Side-chain swaps in a nanobody against an ArsR-type protein

The target was a bacterial HTH arsR-type domain-containing protein.

Target sequence: MSPRKCVNLESSESTPVPDRSQDDAELARLAWAIAHPARVRILRLLLAQEACVCGDLVSQLDLAQSTVSQHLKILKESGLVVGEIDGVKTCYGVNPAALRRLRVLIAEF

Starting nanobody, numbered sequentially along the chain: EVQLVESGGGLVQPGGSLRLSCAASGFYFFIFPMSWVRQAPGKGLEWVATIGGRGLSIYYVDSVKGRFTISRDNAKKSLYLQMNSLRAEDTAVYYCARLKADGKNPRSPEGIEHRGQGTLVTVSS

Co-folded model of the target and the binder:
Amino acid sequence: MSPRKCVNLESSESTPVPDRSQDDAELARLAWAIAHPARVRILRLLLAQEACVCGDLVSQLDLAQSTVSQHLKILKESGLVVGEIDGVKTCYGVNPAALRRLRVLIAEF
Amino acid sequence: EVQLVESGGGLVQPGGSLRLSCAASGFYFFIFPMSWVRQAPGKGLEWVATIGGRGLSIYYVDSVKGRFTISRDNAKKSLYLQMNSLRAEDTAVYYCARLKADGKNPRSPEGIEHRGQGTLVTVSS
Repeated sequence: MSPRKCVNLESSESTPVPDRSQDDAELARLAWAIAHPARVRILRLLLAQEACVCGDLVSQLDLAQSTVSQHLKILKESGLVVGEIDGVKTCYGVNPAALRRLRVLIAEF
Repeated sequence: EVQLVESGGGLVQPGGSLRLSCAASGFYFFIFPMSWVRQAPGKGLEWVATIGGRGLSIYYVDSVKGRFTISRDNAKKSLYLQMNSLRAEDTAVYYCARLKADGKNPRSPEGIEHRGQGTLVTVSS
């Protein structure tokens, strides 16, 4: 008796997969940027603030400053976080358009 | 470069209404708290209202509470001040202001880092 077979919903009814290569790449970049608990916490801290966050982010995360800087770089390169120089400090905020885009891309699954 | 351009000022009778607009450019508008401040003739700068970067925290000077409404549209990079029930004492040049990011002095002119050229509001019979 053969083992139970998994049903492959695509195997017998060949349906072309739409070309979503640009959306797939965009989703992958955004998802990669949040795929670390520290980066999720950074986003939550930035979203809780009504002013940009300067300098105090390290004290709230129990992480070395160099580690926080690495996470911020990843978030900035993805477009989820932006930085603005204000005097001698860089102030960070969540890019609402990028966050909204991530929600849309995930919802298409 | 940071630019803030106010518009919508004019002459209005007491009890009237005006809507001020401020177009922002040259920075990530949505991360900075913004204020309206005003300067009456011969007077110093007076803080009027502040709105947080996400629009969730809003503060007004007591003399305008219930009459003025601050709002922002982060997609359009715009700040607004709806002014109702205007009084002669509201006559001033109104400035759109980006606050310093350190979060200090959100209810005073000392918290301002940048402001525009202003728009004149005259409330007169």

All structures and binding effects described here were predicted by computation, and none was measured in a laboratory.

1. Y28->D + L56->Y was predicted to be deleterious relative to the starting nanobody, the first parent. In that parent, Y28 of CDR1 lay against target V82, while L56 of CDR2 touched target E50 and hydrogen-bonded to it through the backbone. The variant could not be placed reliably on the target, and neither swap could be blamed alone.

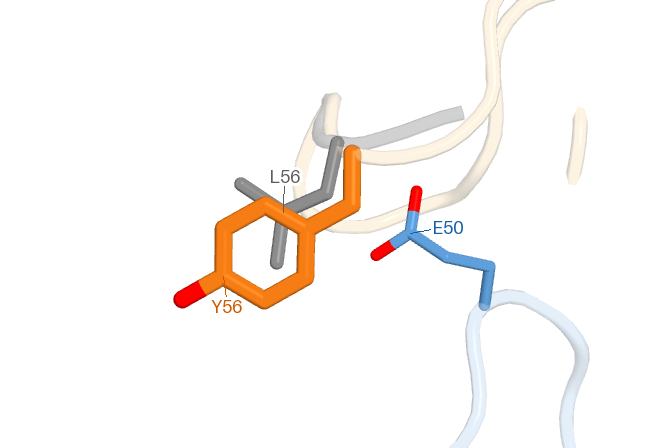
L56->Y near target E50, overlaid on the parent's pose, with the old side chain gray, the new one orange and target residues blue. In every panel, a dashed line is a polar contact in that particular model; the text goes by what most predictions agree on, which may be fewer bonds.

2. G52->P was expected to hurt. The CDR2 glycine only grazed target E50, and the proline design had no dependable binding geometry. Glycine takes little room and allows unusual backbone angles, either of which this loop may have needed.

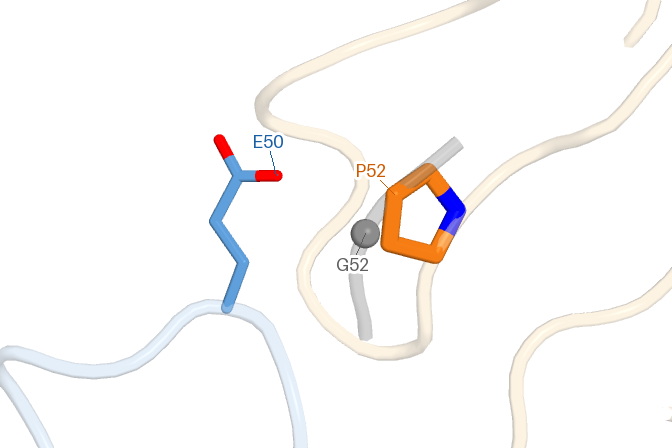
G52->P beside target E50.

3. F30->Y + R98->N was inferior by the score. Binder F30 had nestled against target V82, V94, N95 and P96, while R98 of CDR3 skimmed target E84 and D86. A hydroxyl on a largely nonpolar patch or a lost positive charge near two acids could have been costly, but the new complex was too uncertain to tell.

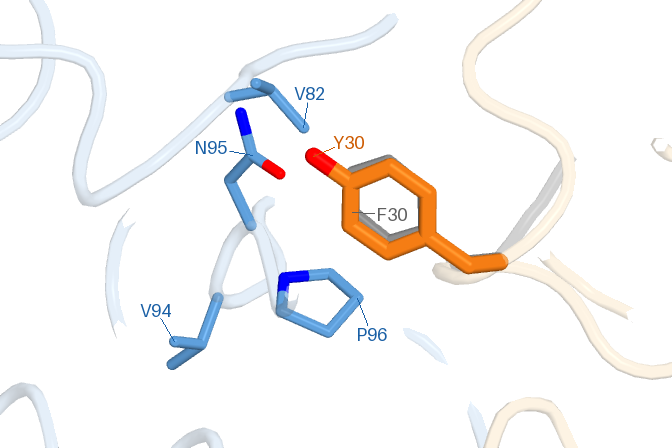
F30->Y overlaid on the parent's pose, with target V82, V94, N95 and P96.

4. With F32->L + R54->Q, the nanobody was predicted to bind more weakly. The parent's F32 rested on target E84. Its R54 lay along target L47, hydrogen-bonded to that residue's backbone, and used its own backbone to bond to target E50. No trustworthy arrangement emerged for the variant, and the two effects could not be separated.

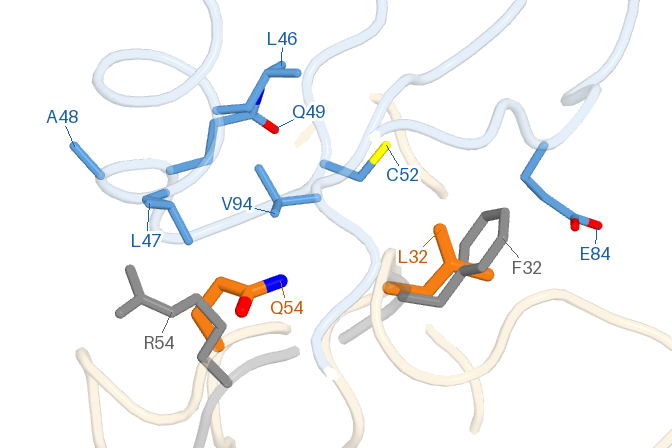
F32->L + R54->Q, with target residues including L47, Q49, C52 and E84.

5. The pair F27->R + S57->Y was predicted to be deleterious. Binder F27 had scarcely reached target E84, whereas S57 sat against target E50 and gave it a backbone hydrogen bond. Tyrosine may have crowded the CDR2 turn, although the new contacts were unresolved and the arginine could also have contributed.

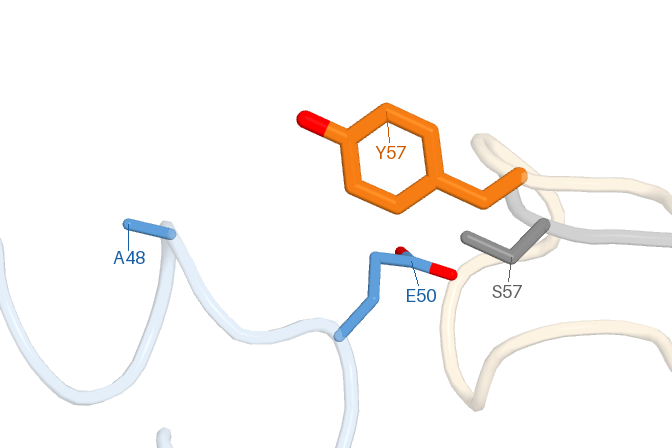
S57->Y near target A48 and E50.

6. F32->Y + R54->T was expected to hurt. The replaced side chains had contacted target E84 and L47, respectively, and no clear binding mode was found without them. Threonine lacks arginine's reach and charge, a plausible cause, but the effect of tyrosine alone remained unknown.

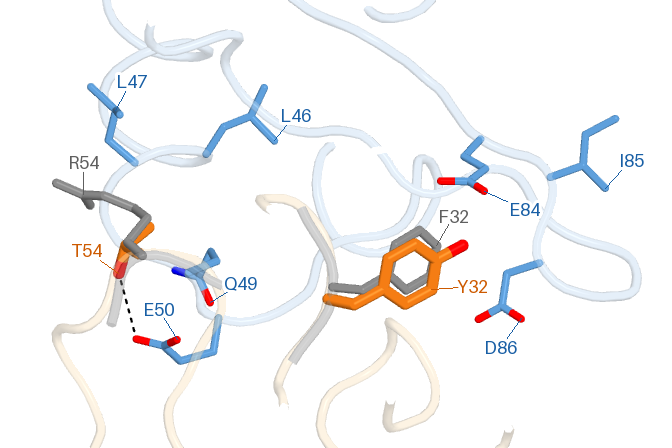
F32->Y + R54->T, with target residues including L47, E50, E84 and D86.

7. A101->L gave a design predicted to bind more weakly. The CDR3 alanine had fitted against target D86 and C91, with a backbone hydrogen bond to D86. The leucine's placement was uncertain, but its bulk may have prevented so close an approach.

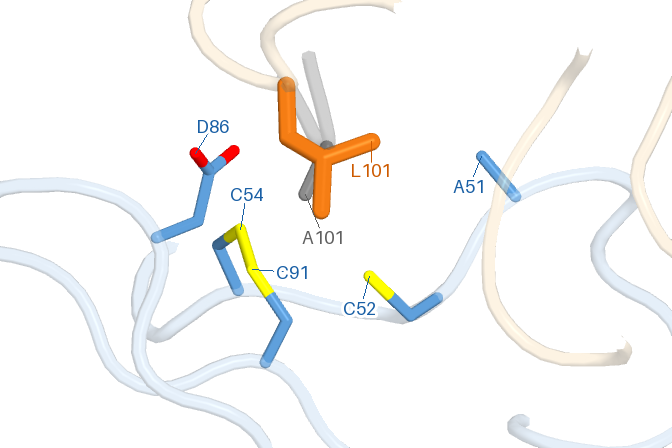
A101->L among target A51, C52, C54, D86 and C91.

8. I31->L was predicted to be neutral. Leucine preserved the main-chain hydrogen bond with target C52 and the packing against target C52, V82 and G93. Elsewhere, binder F32 gained target C91, while binder F30 and R54 lost their packing on target V94 and L47, respectively. The site appeared to accept either aliphatic isomer, and the parent was retained.

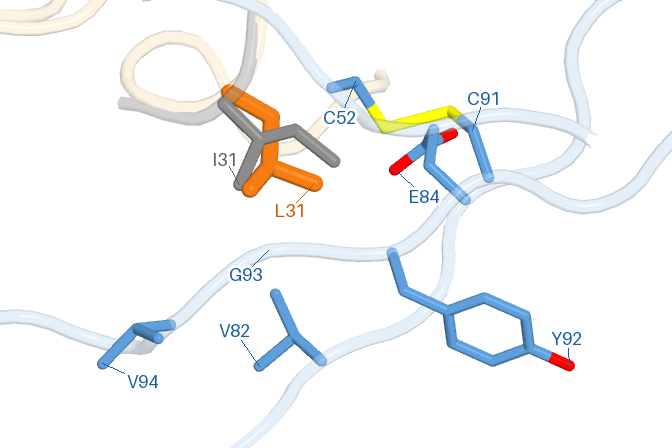
I31->L, with target residues including C52, V82 and G93.

9. Y28->H was level with the parent by the score. Histidine still covered target V82 and added a hydrogen bond to target E84, while binder I31 lost touch with target G93. The smaller aromatic ring seemed an adequate substitute, but it was not carried forward.

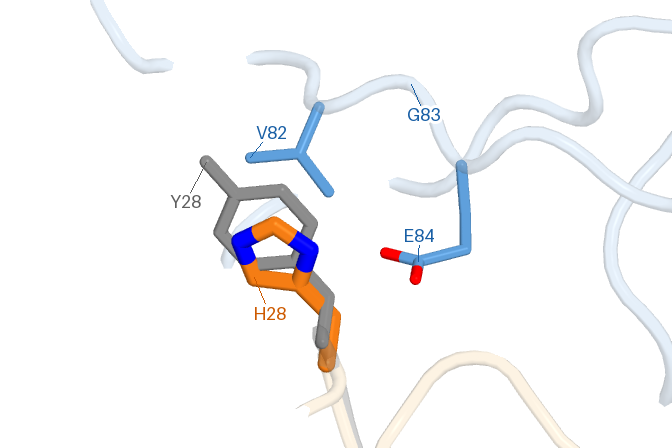
Y28->H beside target V82, G83 and E84.

10. G26->R + G53->A was predicted to be beneficial, and this design became the parent. Binder A53 kept the main-chain hydrogen bond with target E50 and added packing against it. Binder position 26 only brushed target E84, before and after. The methyl group may have filled a gap, or the arginine may have complemented the acidic surface from a distance; neither swap was tested alone.

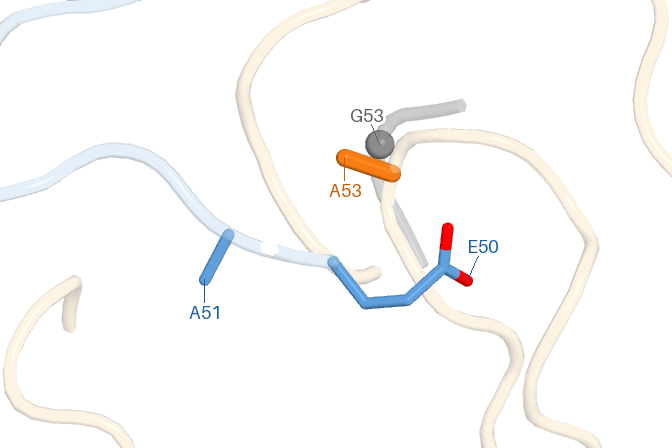
G53->A beside target E50 and A51.

11. P33->M was superior by the score and was carried forward. Proline had rested on target A51, whereas methionine made only glancing contact with target E50 and A51. The gains lay elsewhere: binder Y28 met target E84, binder A101 met target C52, and binder D102 formed a main-chain hydrogen bond with that cysteine. Replacing the rigid proline perhaps let CDR1 and CDR3 settle closer.

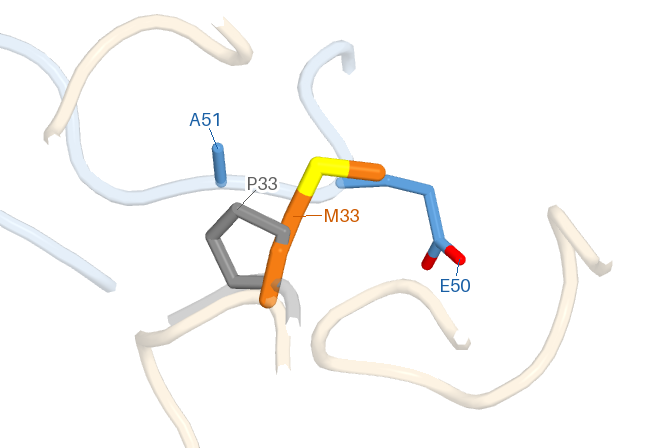
P33->M near target E50 and A51.

12. The R54->V design was predicted to bind more weakly. In the parent, arginine hydrogen-bonded to the backbone of target L47 and Q49, and held target E50 by both a salt bridge and a backbone hydrogen bond. Valine merely leaned on E50. A short nonpolar side chain apparently could not replace this far-reaching polar network.

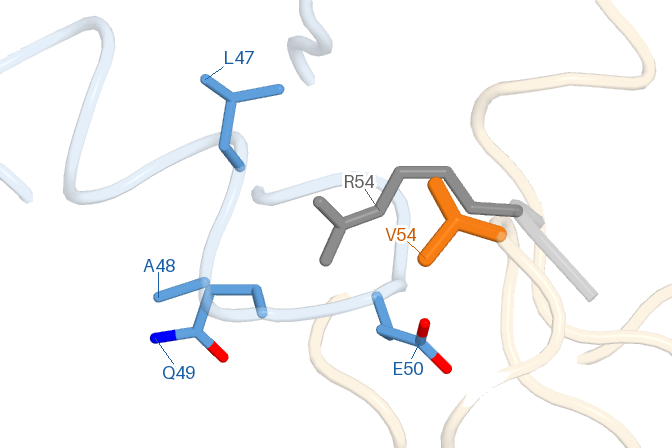
R54->V with target L47, A48, Q49 and E50.

13. G52->N was predicted to be strongly deleterious. Where glycine had hardly touched target E50, asparagine pressed against it and formed a hydrogen bond. Binder S57 and Y59 also gained bonds to E50, and binder F30 reached target V94. However, binder R54 and L56 lost their backbone bonds to E50, and L56 its packing. Together with the proline result, this suggested that the loop needed glycine to cradle the glutamate, and that new side-chain bonds were poor compensation.

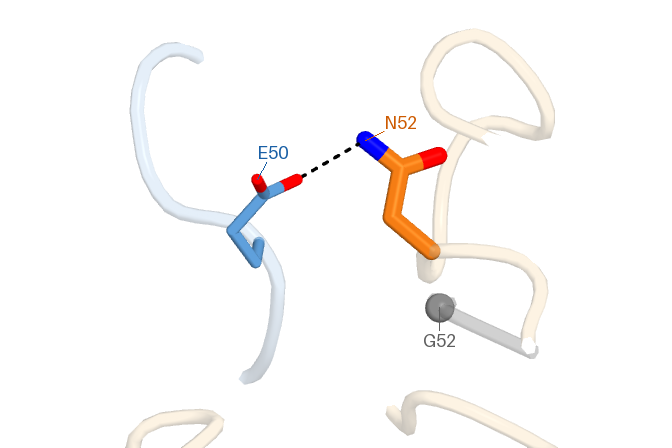
G52->N beside target E50.

14. Y28->E was expected to hurt. Glutamate retained the contact with target V82 and the backbone hydrogen bond to target E84, but gave up tyrosine's packing on E84 and set a negative charge beside it. Both repulsion and loss of the ring probably mattered.

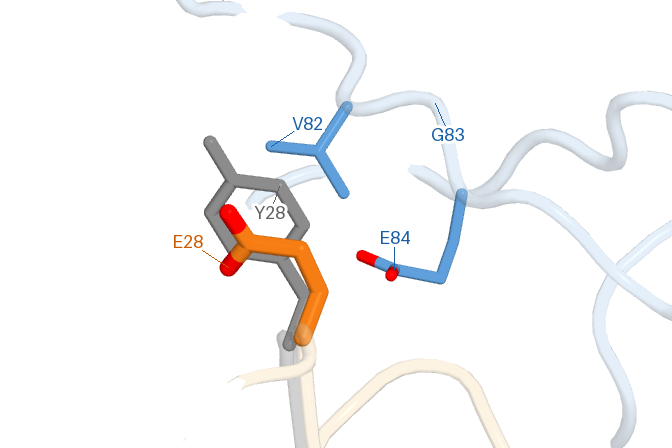
Y28->E near target V82, G83 and E84.

15. With F32->W, the nanobody was predicted to bind more tightly, and it became the parent. Tryptophan maintained phenylalanine's contacts with target C52 and E84, extended to target C91 and hydrogen-bonded to E84. Its broad ring and NH donor seemed well matched to a site combining cysteines with an acid.

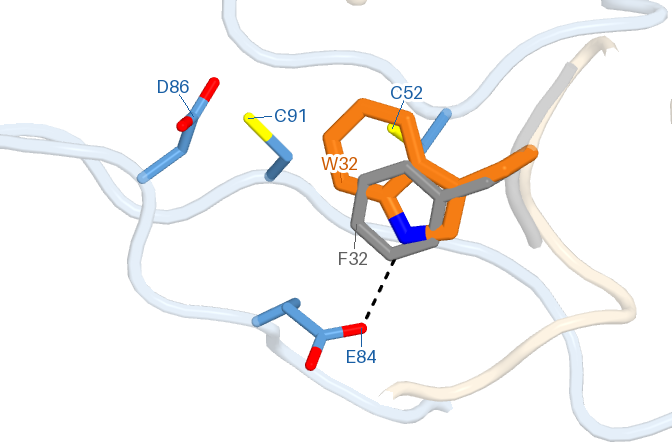
F32->W among target C52, E84, D86 and C91.

16. By the score, Y28->R was inferior. Like tyrosine, arginine lay against target V82 and E84 with a backbone hydrogen bond to E84, so the contacts did not explain the result. Since histidine was tolerated and either charge was unfavorable, an aromatic ring may have mattered more here than charge pairing.

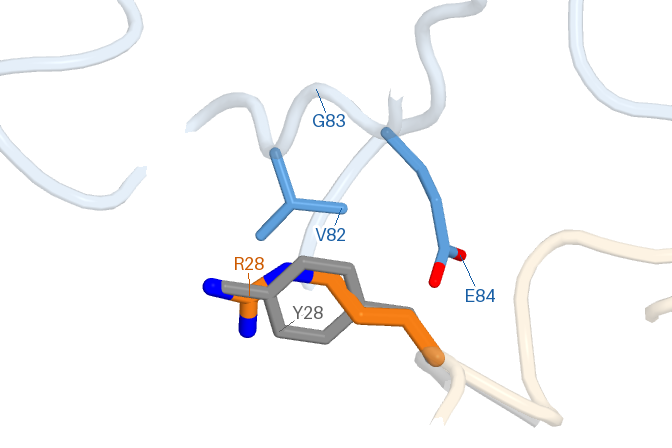
Y28->R with target V82, G83 and E84.

17. E113->S was expected to make little difference and was not adopted. The CDR3 glutamate had stood near the like charge of target D86, which serine only skimmed. Removing that apparent repulsion was not enough on its own.

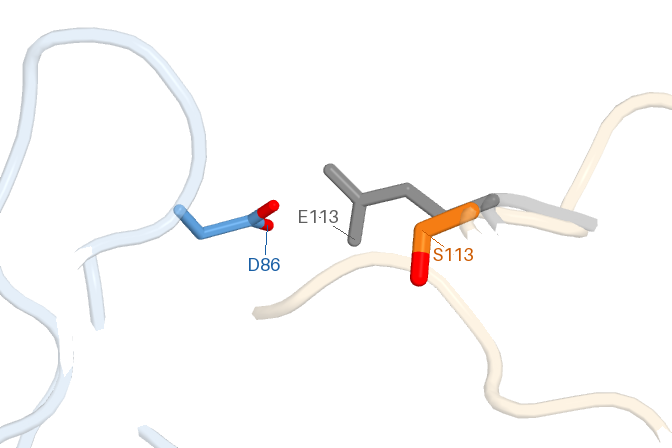
E113->S near target D86.

18. K100->R + E113->S was expected to help, and both swaps were kept. Lysine had made no lasting target contact, whereas arginine lightly touched target D86, and serine again removed a nearby negative charge. Binder A101 gained packing and a backbone hydrogen bond with D86, and binder D102 reached target L57. In exchange, binder W32 and A101 lost packing on target E84 and C54, respectively. Because E113->S alone was neutral, the benefit appeared to require the arginine, which may have drawn CDR3 toward D86 by itself or with the serine's help.

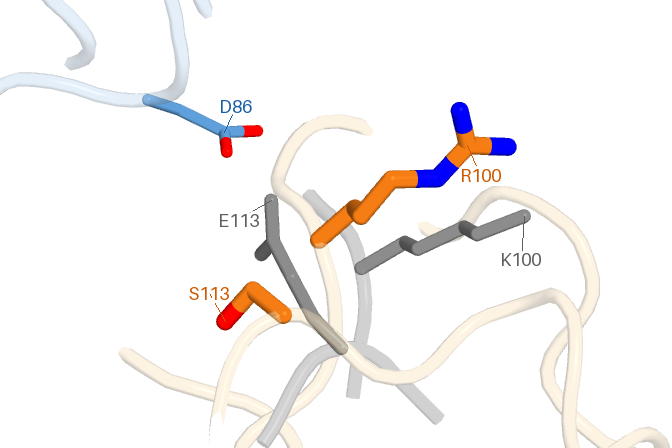
K100->R + E113->S near target D86.

The best design carried G26->R + F32->W + P33->M + G53->A + K100->R + E113->S. It was far superior to the start by the score, and its interface was modelled with confidence.

Final sequence: EVQLVESGGGLVQPGGSLRLSCAASRFYFFIWMMSWVRQAPGKGLEWVATIGARGLSIYYVDSVKGRFTISRDNAKKSLYLQMNSLRAEDTAVYYCARLRADGKNPRSPEGISHRGQGTLVTVSS

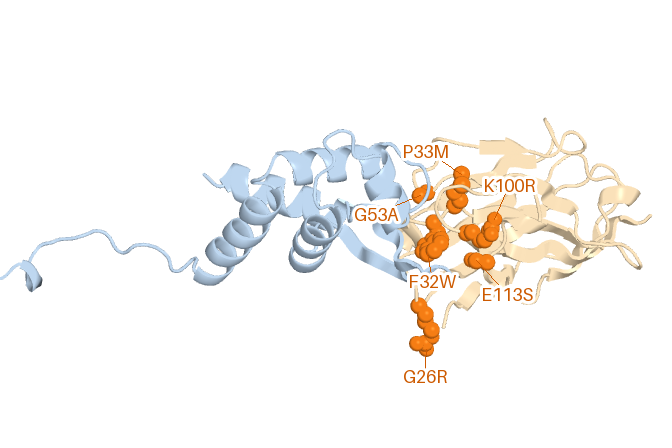
The whole final complex, with the target pale blue, the binder pale orange and side chains that differ from the start as orange spheres.

The predictions favored a binder that engaged this target with all three loops. In CDR1, that meant an aromatic ring at 28 over target V82 and E84, isoleucine or leucine at 31 pairing its backbone with target C52, tryptophan at 32 bonding to target E84, and methionine rather than proline at 33. Binder F30 covered target V82, N95 and P96. In CDR2, the backbone of residues 53 to 57 surrounded target E50, best served by glycine at 52 and arginine at 54, with alanine accommodated at 53. In CDR3, the preference was for a small residue at 101 and for arginine at 100 with serine at 113 near target D86, while binder D102 bonded to the backbone of target C52 and C54.

The predictions disfavored glutamate or arginine at binder position 28, loss of arginine at 54, extra bulk at 101 and, above all, replacing glycine 52, even with a residue that offered new hydrogen bonds.